The target is an acylphosphatase from Methanosarcinaceae.

Target sequence: MSENNDNACAEVYVSGRVQGVYFRGFTQKVATRLGLVGYARNLPDGRVKVIAQGKRSLISELLDNLRIGPEHSSVESIDVSWVNTSDEFTEFSIKR

Starting binder sequence: MNLEDLSKKERKEVAYEAVDFFDYYFSLPEEERKKYSSKYLDEQLEIALLAQTLEQQQDVLETLLDKAELKKDKKMIKKLEKELEKVKEKIKKQ

Predicted structure:
């Protein structure tokens, strides 16, 4: 299995006013446009979790968009961990 | 205030204020949540969906349903599941 930049995986936690403001939908649209796969999910603590897999430079571009967020959101912080995963995604989805 | 007199921007602001009300509501213990009437909660939920696309409504309803499930608020779970199903059906028809 390749561990280079072309098959990177980021585990991302977004804090702020990010639930109930279409943040997961915004994330899905940007990630899909960039050719990334994975998912976005609301957490019980109020954060949004994002798993994004694909080319590292494109994941970085996704992160830049997440810092802006959709209208009516307010991103206070983003925590990023670059991880290895055996999960295979075929699309970028929204999870409950 | 009459919701029909509000601009589109004002309707969206009022909708997000209603979403914030539910954040407060779910922060309360069950005894305090029970003090709110079913009619009042229905009205606040209707306001929370104003000036939203169907996909935005789905996002709001899913967020509130997650919170209701976390608090085991059976009355709100029933209300939110009903509204979410209505929105999902409308999305299928697009």
């Amino acid at each position: 299995m390749s561990e280079n930049n072309d098959n990177a995986c980021a585990e991302v936690y977004v804090s702020g006013r990010v639930q109930g403001v279409y943040f997961r939908g915004f994330t899905q649209k940007v990630a899909t446009r960039l050719g990334l796969v994975g998912y976005a999910r609301n957490l019980p603590d109020g954060r949004v979790k994002v798993i994004a897999q694909g080319k590292r430079s494109l994941i970085s571009e996704l992160l830049d968009n997440l810092r802006i967020g959709p209208e009516h959101s307010s991103v206070e912080s983003i925590d990023v961990s670059w991880v290895n995963t055996s999960d295979e995604f075929t699309e970028f989805s929204i999870k409950r | 205030m009459n919701l029909e007199d509000l601009s589109k921007k004002e309707r969206k602001e009022v909708a997000y204020e209603a979403v914030d009300f539910f954040d407060y509501y779910f922060s309360l213990p069950e005894e305090e949540r029970k003090k709110y009437s079913s009619k009042y909660l229905d009205e606040q939920l209707e306001i929370a969906l104003l000036a939203q696309t169907l996909e935005q409504q789905q996002d709001v309803l899913e967020t509130l349903l997650d919170k209701a499930e976390l608090k085991k608020d059976k009355k709100m779970i029933k209300k939110l599941e009903k509204e979410l199903e209505k929105v999902k059906e409308k999305i299928k028809k697009q």

Every structure and effect described here comes from a computer prediction, and none has been measured.

## Mutant 1: E46K

Glu46, in the binder's third helix, has no stable contact with the target. Can reversing its charge matter?

Prediction: The mutation is expected to help. Lys46 makes no stable contact either, so the interface offers no explanation. This mutant becomes the template, the design on which further mutations are made and against which they are compared.

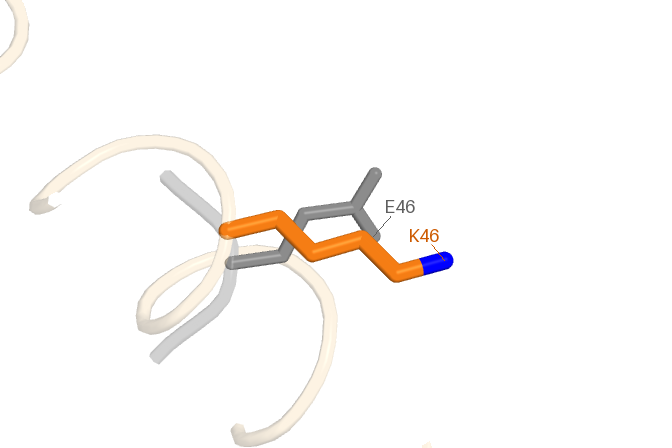
E46K is shown with no target residue near enough to draw; close-ups color the old side chain gray, the new one orange and target residues blue. Each close-up shows one of several predicted models, with close polar atoms joined by dashes; the text follows the consensus of the predictions, so the two can differ.

## Mutant 2: L50S

Leu50 lies in a binder loop, also without a steady target contact. What happens when a small, polar serine replaces it?

Prediction: The calculation favors serine, and L50S joins the template. Ser50 gains no partner on the target. A polar residue may suit this loop better, though the contacts cannot tell us.

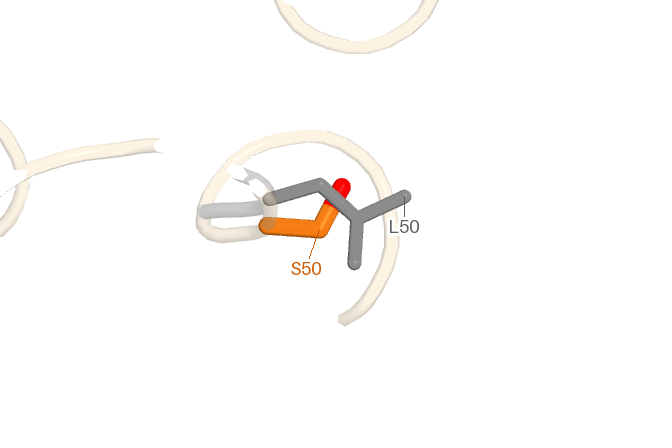
The site of L50S, with no target residue close enough to be drawn.

## Mutant 3: E13I

Glu13, in the binder's first helix, rests against the target's His72. How does hydrophobic isoleucine compare?

Prediction: The calculation is indifferent, and the template keeps Glu13. Ile13 only grazes His72, which suggests that this contact contributes little.

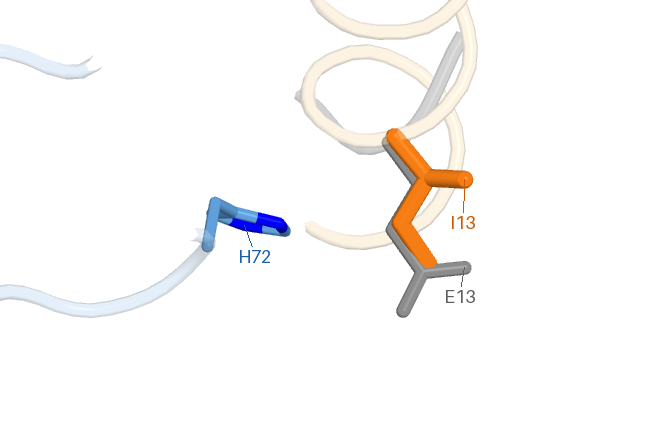
E13I beside the target's His72.

## Mutant 4: Y16R

One turn along that helix, Tyr16 packs against the target's Val21 and His72. What does arginine do in its place?

Prediction: Arginine is expected to hurt, so Tyr16 stays. Arg16 still touches His72 but gives up Val21, and the binder's Glu13 loses its own contact with His72. The new positive charge also sits near the target's Arg17. Repulsion and poorer packing probably both contribute.

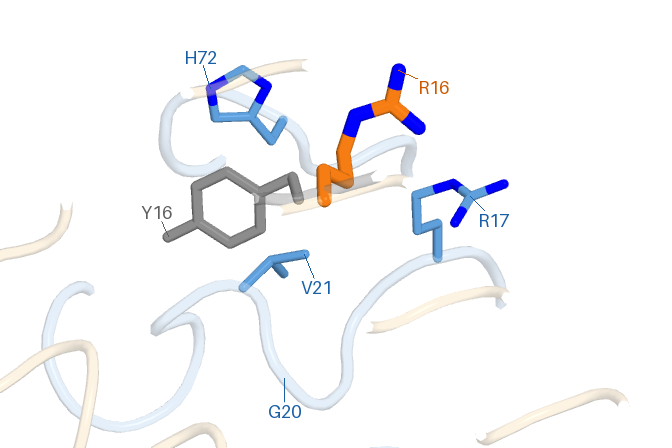
Y16R with the target's Arg17, Gly20, Val21 and His72.

## Mutant 5: D23F+M76L

Neither Asp23 in the binder's first helix nor Met76 in its fifth has a lasting contact with the target. What comes of changing both?

Prediction: The pair is favored by the calculation, and both mutations enter the template. Phe23 now lies against the target's Gln19, while Leu76 remains without a target partner. An aromatic ring covering a glutamine side chain is a plausible benefit, but the mutations arrive together and neither can be given the credit.

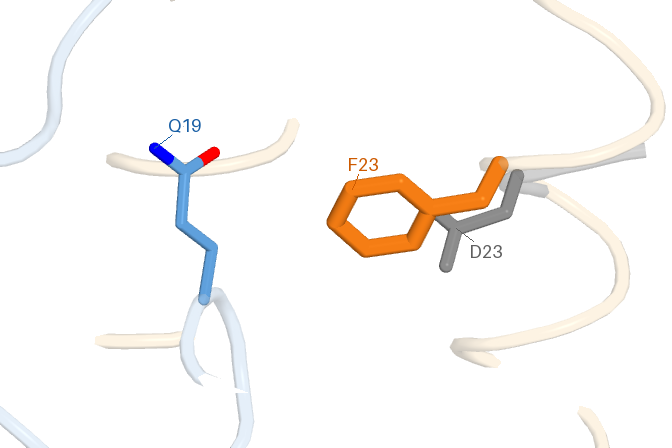
D23F next to the target's Gln19.

## Mutant 6: K67L

Lys67, in the binder's fourth helix, just brushes the target's Gln19, Pro44 and Gly46. Does leucine change anything here?

Prediction: Little difference is expected, and Lys67 is retained. Leu67 holds no steady contact with the target, so the lysine's light touches appear dispensable.

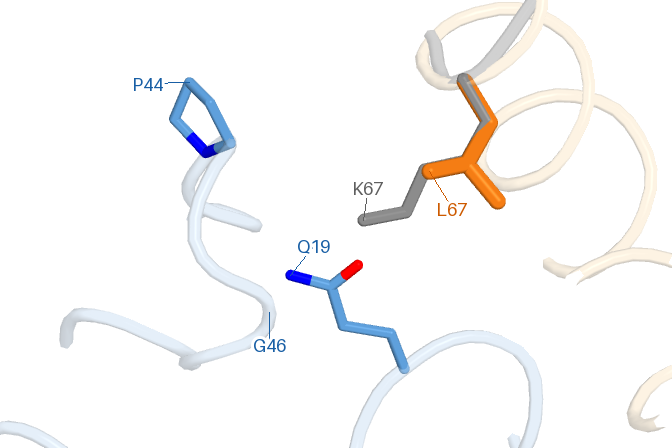
K67L with the target's Gln19, Pro44 and Gly46.

## Mutant 7: E62I

Also in the fourth helix, Glu62 forms a salt bridge with the target's Arg24 and packs against its Arg96. How does isoleucine fare between these arginines?

Prediction: It is strongly disfavored, and the template is unchanged. Ile62 still leans on Arg96 but cannot pair with Arg24. The binder's Thr63 also loses its hydrogen bond to the backbone of target Gly20, while its Lys67 gains one to the backbone of target Pro44. The likeliest cost is the missing negative charge in a very positive neighborhood.

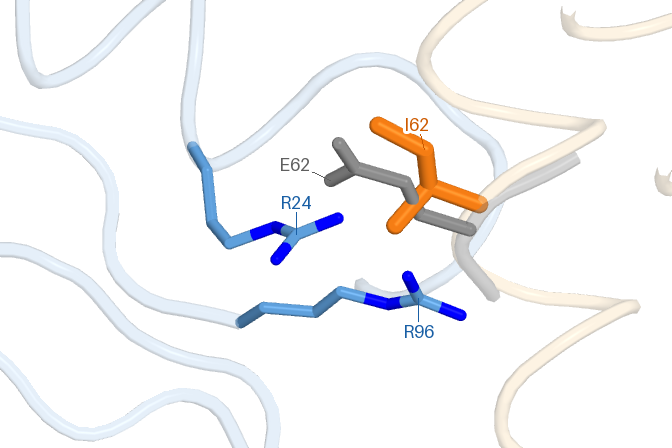
E62I with the target's Arg24 and Arg96.

## Mutant 8: Y16W

Back in the first helix, Tyr16 lies against the target's Val21 and His72. What about a larger aromatic side chain?

Prediction: The calculation disfavors tryptophan, and tyrosine remains. Trp16 keeps both contacts and even adds a hydrogen bond to His72, but the binder's Phe23 comes away from target Gln19. The bigger ring may shift how the helix sits. An added hydrogen bond does not guarantee a better design.

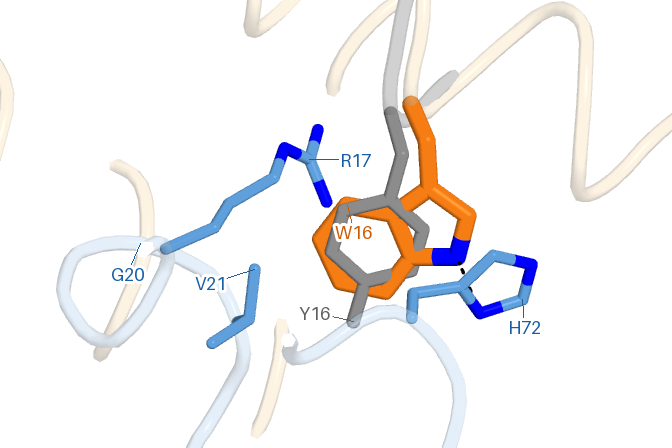
Y16W among the target's Arg17, Gly20, Val21 and His72.

## Mutant 9: F23L

The binder's Phe23 packs against the target's Gln19. What follows if its ring gives way to leucine?

Prediction: The change is expected to be neutral, so Phe23 stays. Leu23 hardly reaches Gln19, which suggests that close packing here is optional. It also casts doubt on that contact as the reason for the gain from D23F+M76L, or its loss as the whole cost of Y16W.

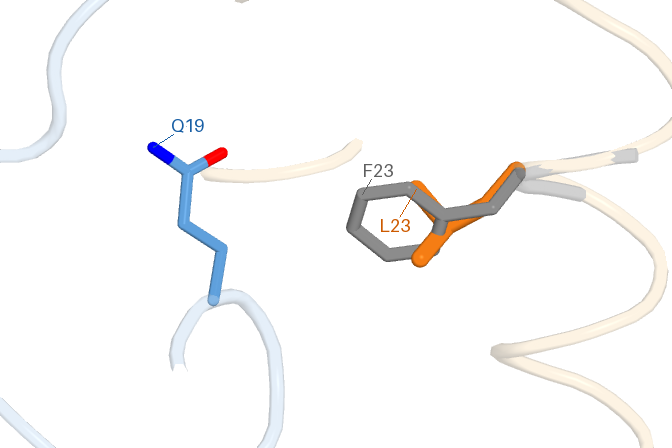
F23L beside the target's Gln19.

## Mutant 10: T63I

Thr63, in the binder's fourth helix, packs against the target's Gln19 and Gly20 and hydrogen bonds to its Gly20 backbone and Asn42. Can isoleucine, branched in the same way, stand in?

Prediction: This mutation is expected to hurt badly and is not kept. Ile63 touches Gln19 and Asn42 but makes neither hydrogen bond. It has no hydroxyl and is bulkier, so it probably crowds polar groups that it cannot satisfy.

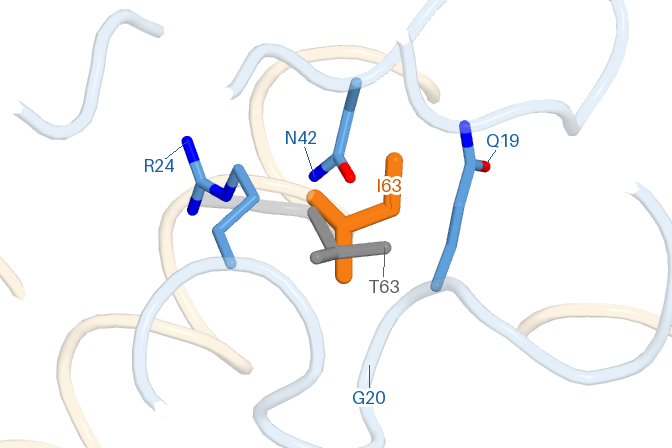
T63I with the target's Gln19, Gly20, Arg24 and Asn42.

## Mutant 11: Q56E

Near the start of the binder's fourth helix, Gln56 rests on the target's Tyr22. What does a negative charge do here?

Prediction: The calculation has no real preference, and the template keeps Gln56. Glu56 rests on Tyr22 as well. The two side chains are nearly the same shape, which seems to matter more than charge for this contact.

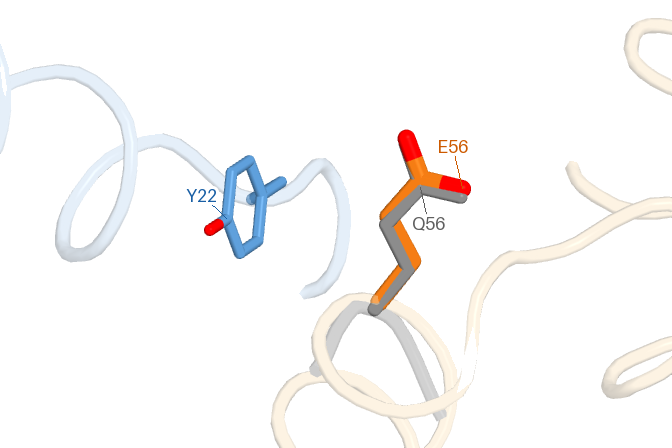
Q56E against the target's Tyr22.

## Mutant 12: K67Y

The binder's Lys67 makes only glancing contact with the target's Gln19, Pro44 and Gly46. How does tyrosine do in that spot?

Prediction: It comes out about level with the template, so lysine stays. Tyr67 packs against and hydrogen bonds to target Gln19, and also bonds to the backbone of target Leu43 and Pro44. Elsewhere, the binder's Lys12 settles against target His72, but its Thr63 loses the hydrogen bond to target Gly20. Gains and losses may cancel, or this position may simply count for little, as the leucine mutant suggests.

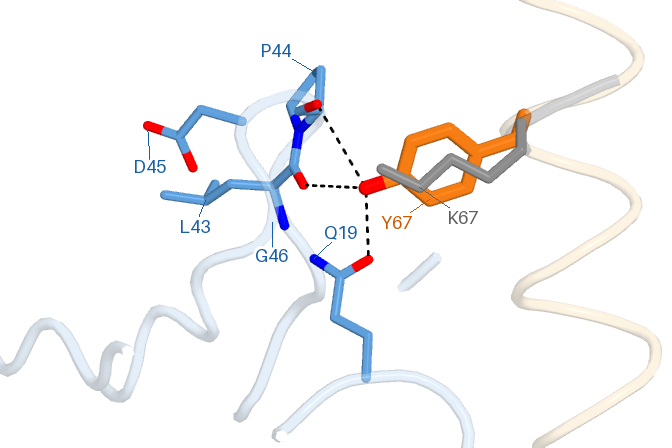
K67Y with the target's Gln19, Leu43, Pro44, Asp45 and Gly46.

## Mutant 13: L65P

Leu65, within the binder's fourth helix, packs against the target's Arg96. What is the effect of proline?

Prediction: The calculation strongly disfavors it, and Leu65 is retained. Pro65 scarcely meets Arg96. The binder's Glu69 loses its salt bridge to that arginine, although its Glu81 gains one, and its Thr63 loses the bond to target Gly20. Proline lacks the backbone NH that a helix needs, so it probably distorts the helix carrying most of the interface.

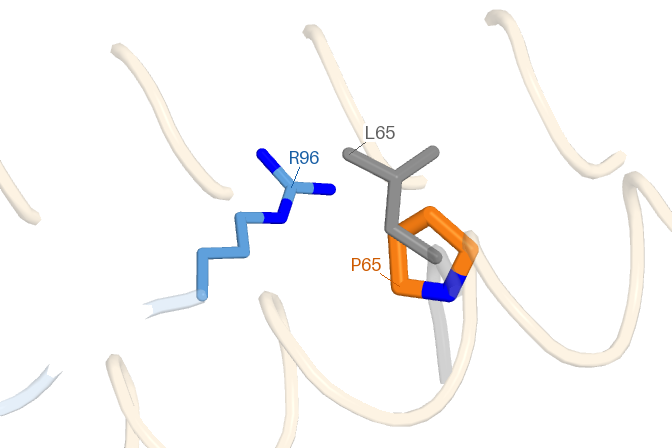
L65P beside the target's Arg96.

## Mutant 14: V60Y

Val60, in the same binder helix, lightly touches the target's Gly20. What happens with a much larger tyrosine?

Prediction: Tyrosine is expected to hurt considerably, so valine stays. Tyr60 does pack against Gly20, but the binder's Tyr16 leaves target Val21, its Phe23 leaves target Gln19, and its Glu69 no longer pairs with target Arg96. Losses spread this widely suggest that the ring wedges the two proteins out of position.

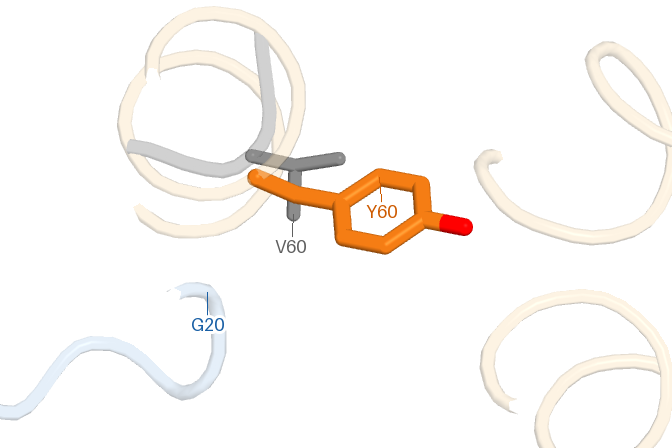
V60Y next to the target's Gly20.

## Mutant 15: D20E+E69T

The binder's Asp20, in the first helix, forms a salt bridge with the target's Arg17, and its Glu69, in the fourth, forms one with the target's Arg96. How does the design respond when both change?

Prediction: The double mutant is disfavored, and neither mutation is carried forward. Glu20 preserves the bridge to Arg17, but Thr69 has no steady target contact, and the binder's Leu65 slips off Arg96. The weaker predicted hold on Arg96 is the natural suspect, although a cost from the longer Glu20 cannot be excluded.

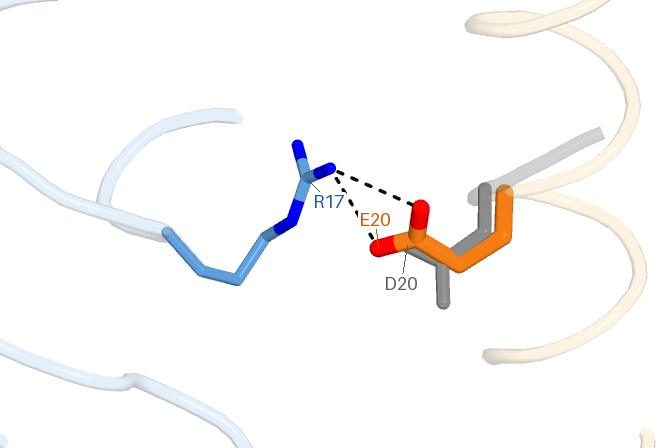
D20E with the target's Arg17.

## Mutant 16: D66Q

Asp66, in the binder's fourth helix, also makes a salt bridge with the target's Arg96. Can neutral glutamine take over?

Prediction: The swap is expected to hurt a great deal, and Asp66 remains. Gln66 hydrogen bonds to the backbone of target Asn42 instead. The binder's Glu62 picks up a salt bridge to Arg96, but its Leu65 and Glu69 both lose hold of that residue. Asp66 seems to position the arginine for its neighbors.

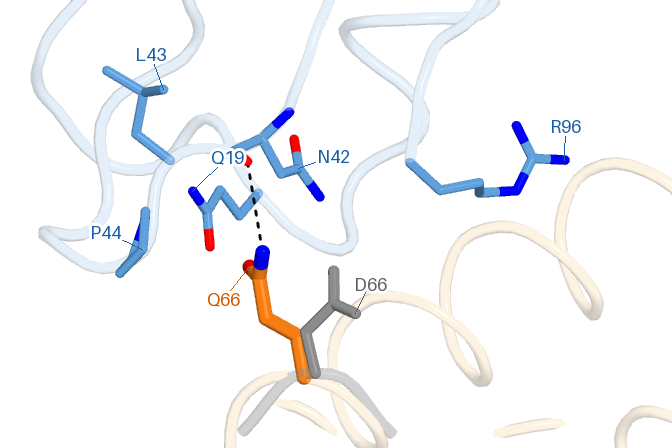
D66Q with the target's Gln19, Asn42, Leu43, Pro44 and Arg96.

## Mutant 17: E62Q

The binder's Glu62 pairs with the target's Arg24 and lies against its Arg96. What if glutamine keeps the shape and removes the charge?

Prediction: Glutamine is heavily disfavored by the calculation, and Glu62 stays. The complex cannot be modelled with confidence, so no new contacts can be described. Since hydrophobic isoleucine and polar glutamine both do so poorly, the negative charge is probably what this position needs.

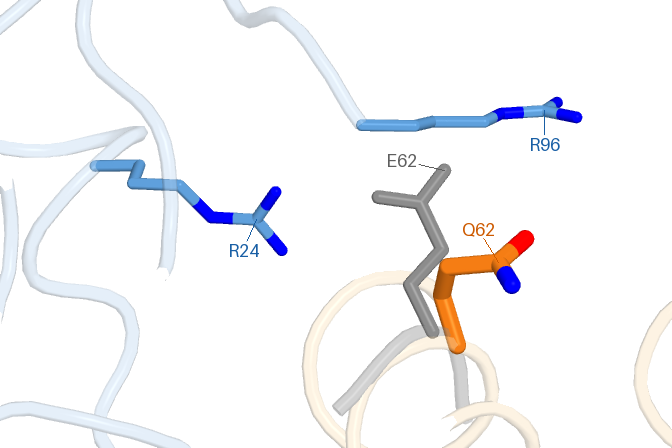
E62Q with the target's Arg24 and Arg96.

## What the predictions favor

The best design is the template carrying D23F+E46K+L50S+M76L. The calculation favors it by a wide margin over the starting binder and models its interface confidently.

Final binder sequence: MNLEDLSKKERKEVAYEAVDFFFYYFSLPEEERKKYSSKYLDEQLKIALSAQTLEQQQDVLETLLDKAELKKDKKLIKKLEKELEKVKEKIKKQ

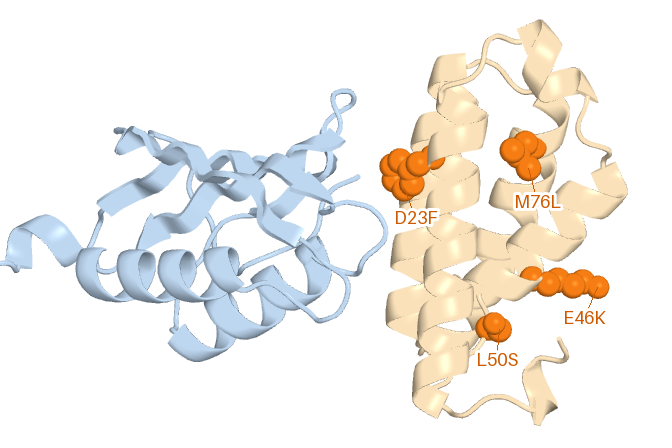
The whole final complex, with the target pale blue, the binder pale orange and the side chains that differ from the start as orange spheres.

Of the retained mutations, only D23F contacts the target, so positions away from the interface deserve attention, even when the reason for a gain is unclear.

The binder's fourth helix carries most of the predicted interface, and the calculation favors acidic side chains facing the target's arginines: Glu62 for Arg24, and Asp66 and probably Glu69 for Arg96, with Leu65 packed alongside. Small, polar Thr63 suits the target's Gly20 backbone and Asn42. The binder's Asp59 bonds to the backbone of target Val21 and Tyr22 and pairs with Arg24, while its Glu55 rests on Tyr22 and its Leu70 on target Pro44, though these three binder positions are untested.

In the binder's first helix, tyrosine at 16 is preferred over arginine or tryptophan against the target's Val21 and His72, and Asp20 supplies an acidic partner for the target's Arg17. Binder positions 13, 23, 56 and 67 tolerate the alternatives tried on the template.

The predictions argue against neutralizing the acids that face target Arg24 and Arg96, placing a positive charge beside target Arg17, or making binder position 63 hydrophobic. They also disfavor a bulky ring at binder position 60 and a proline within the main contact helix.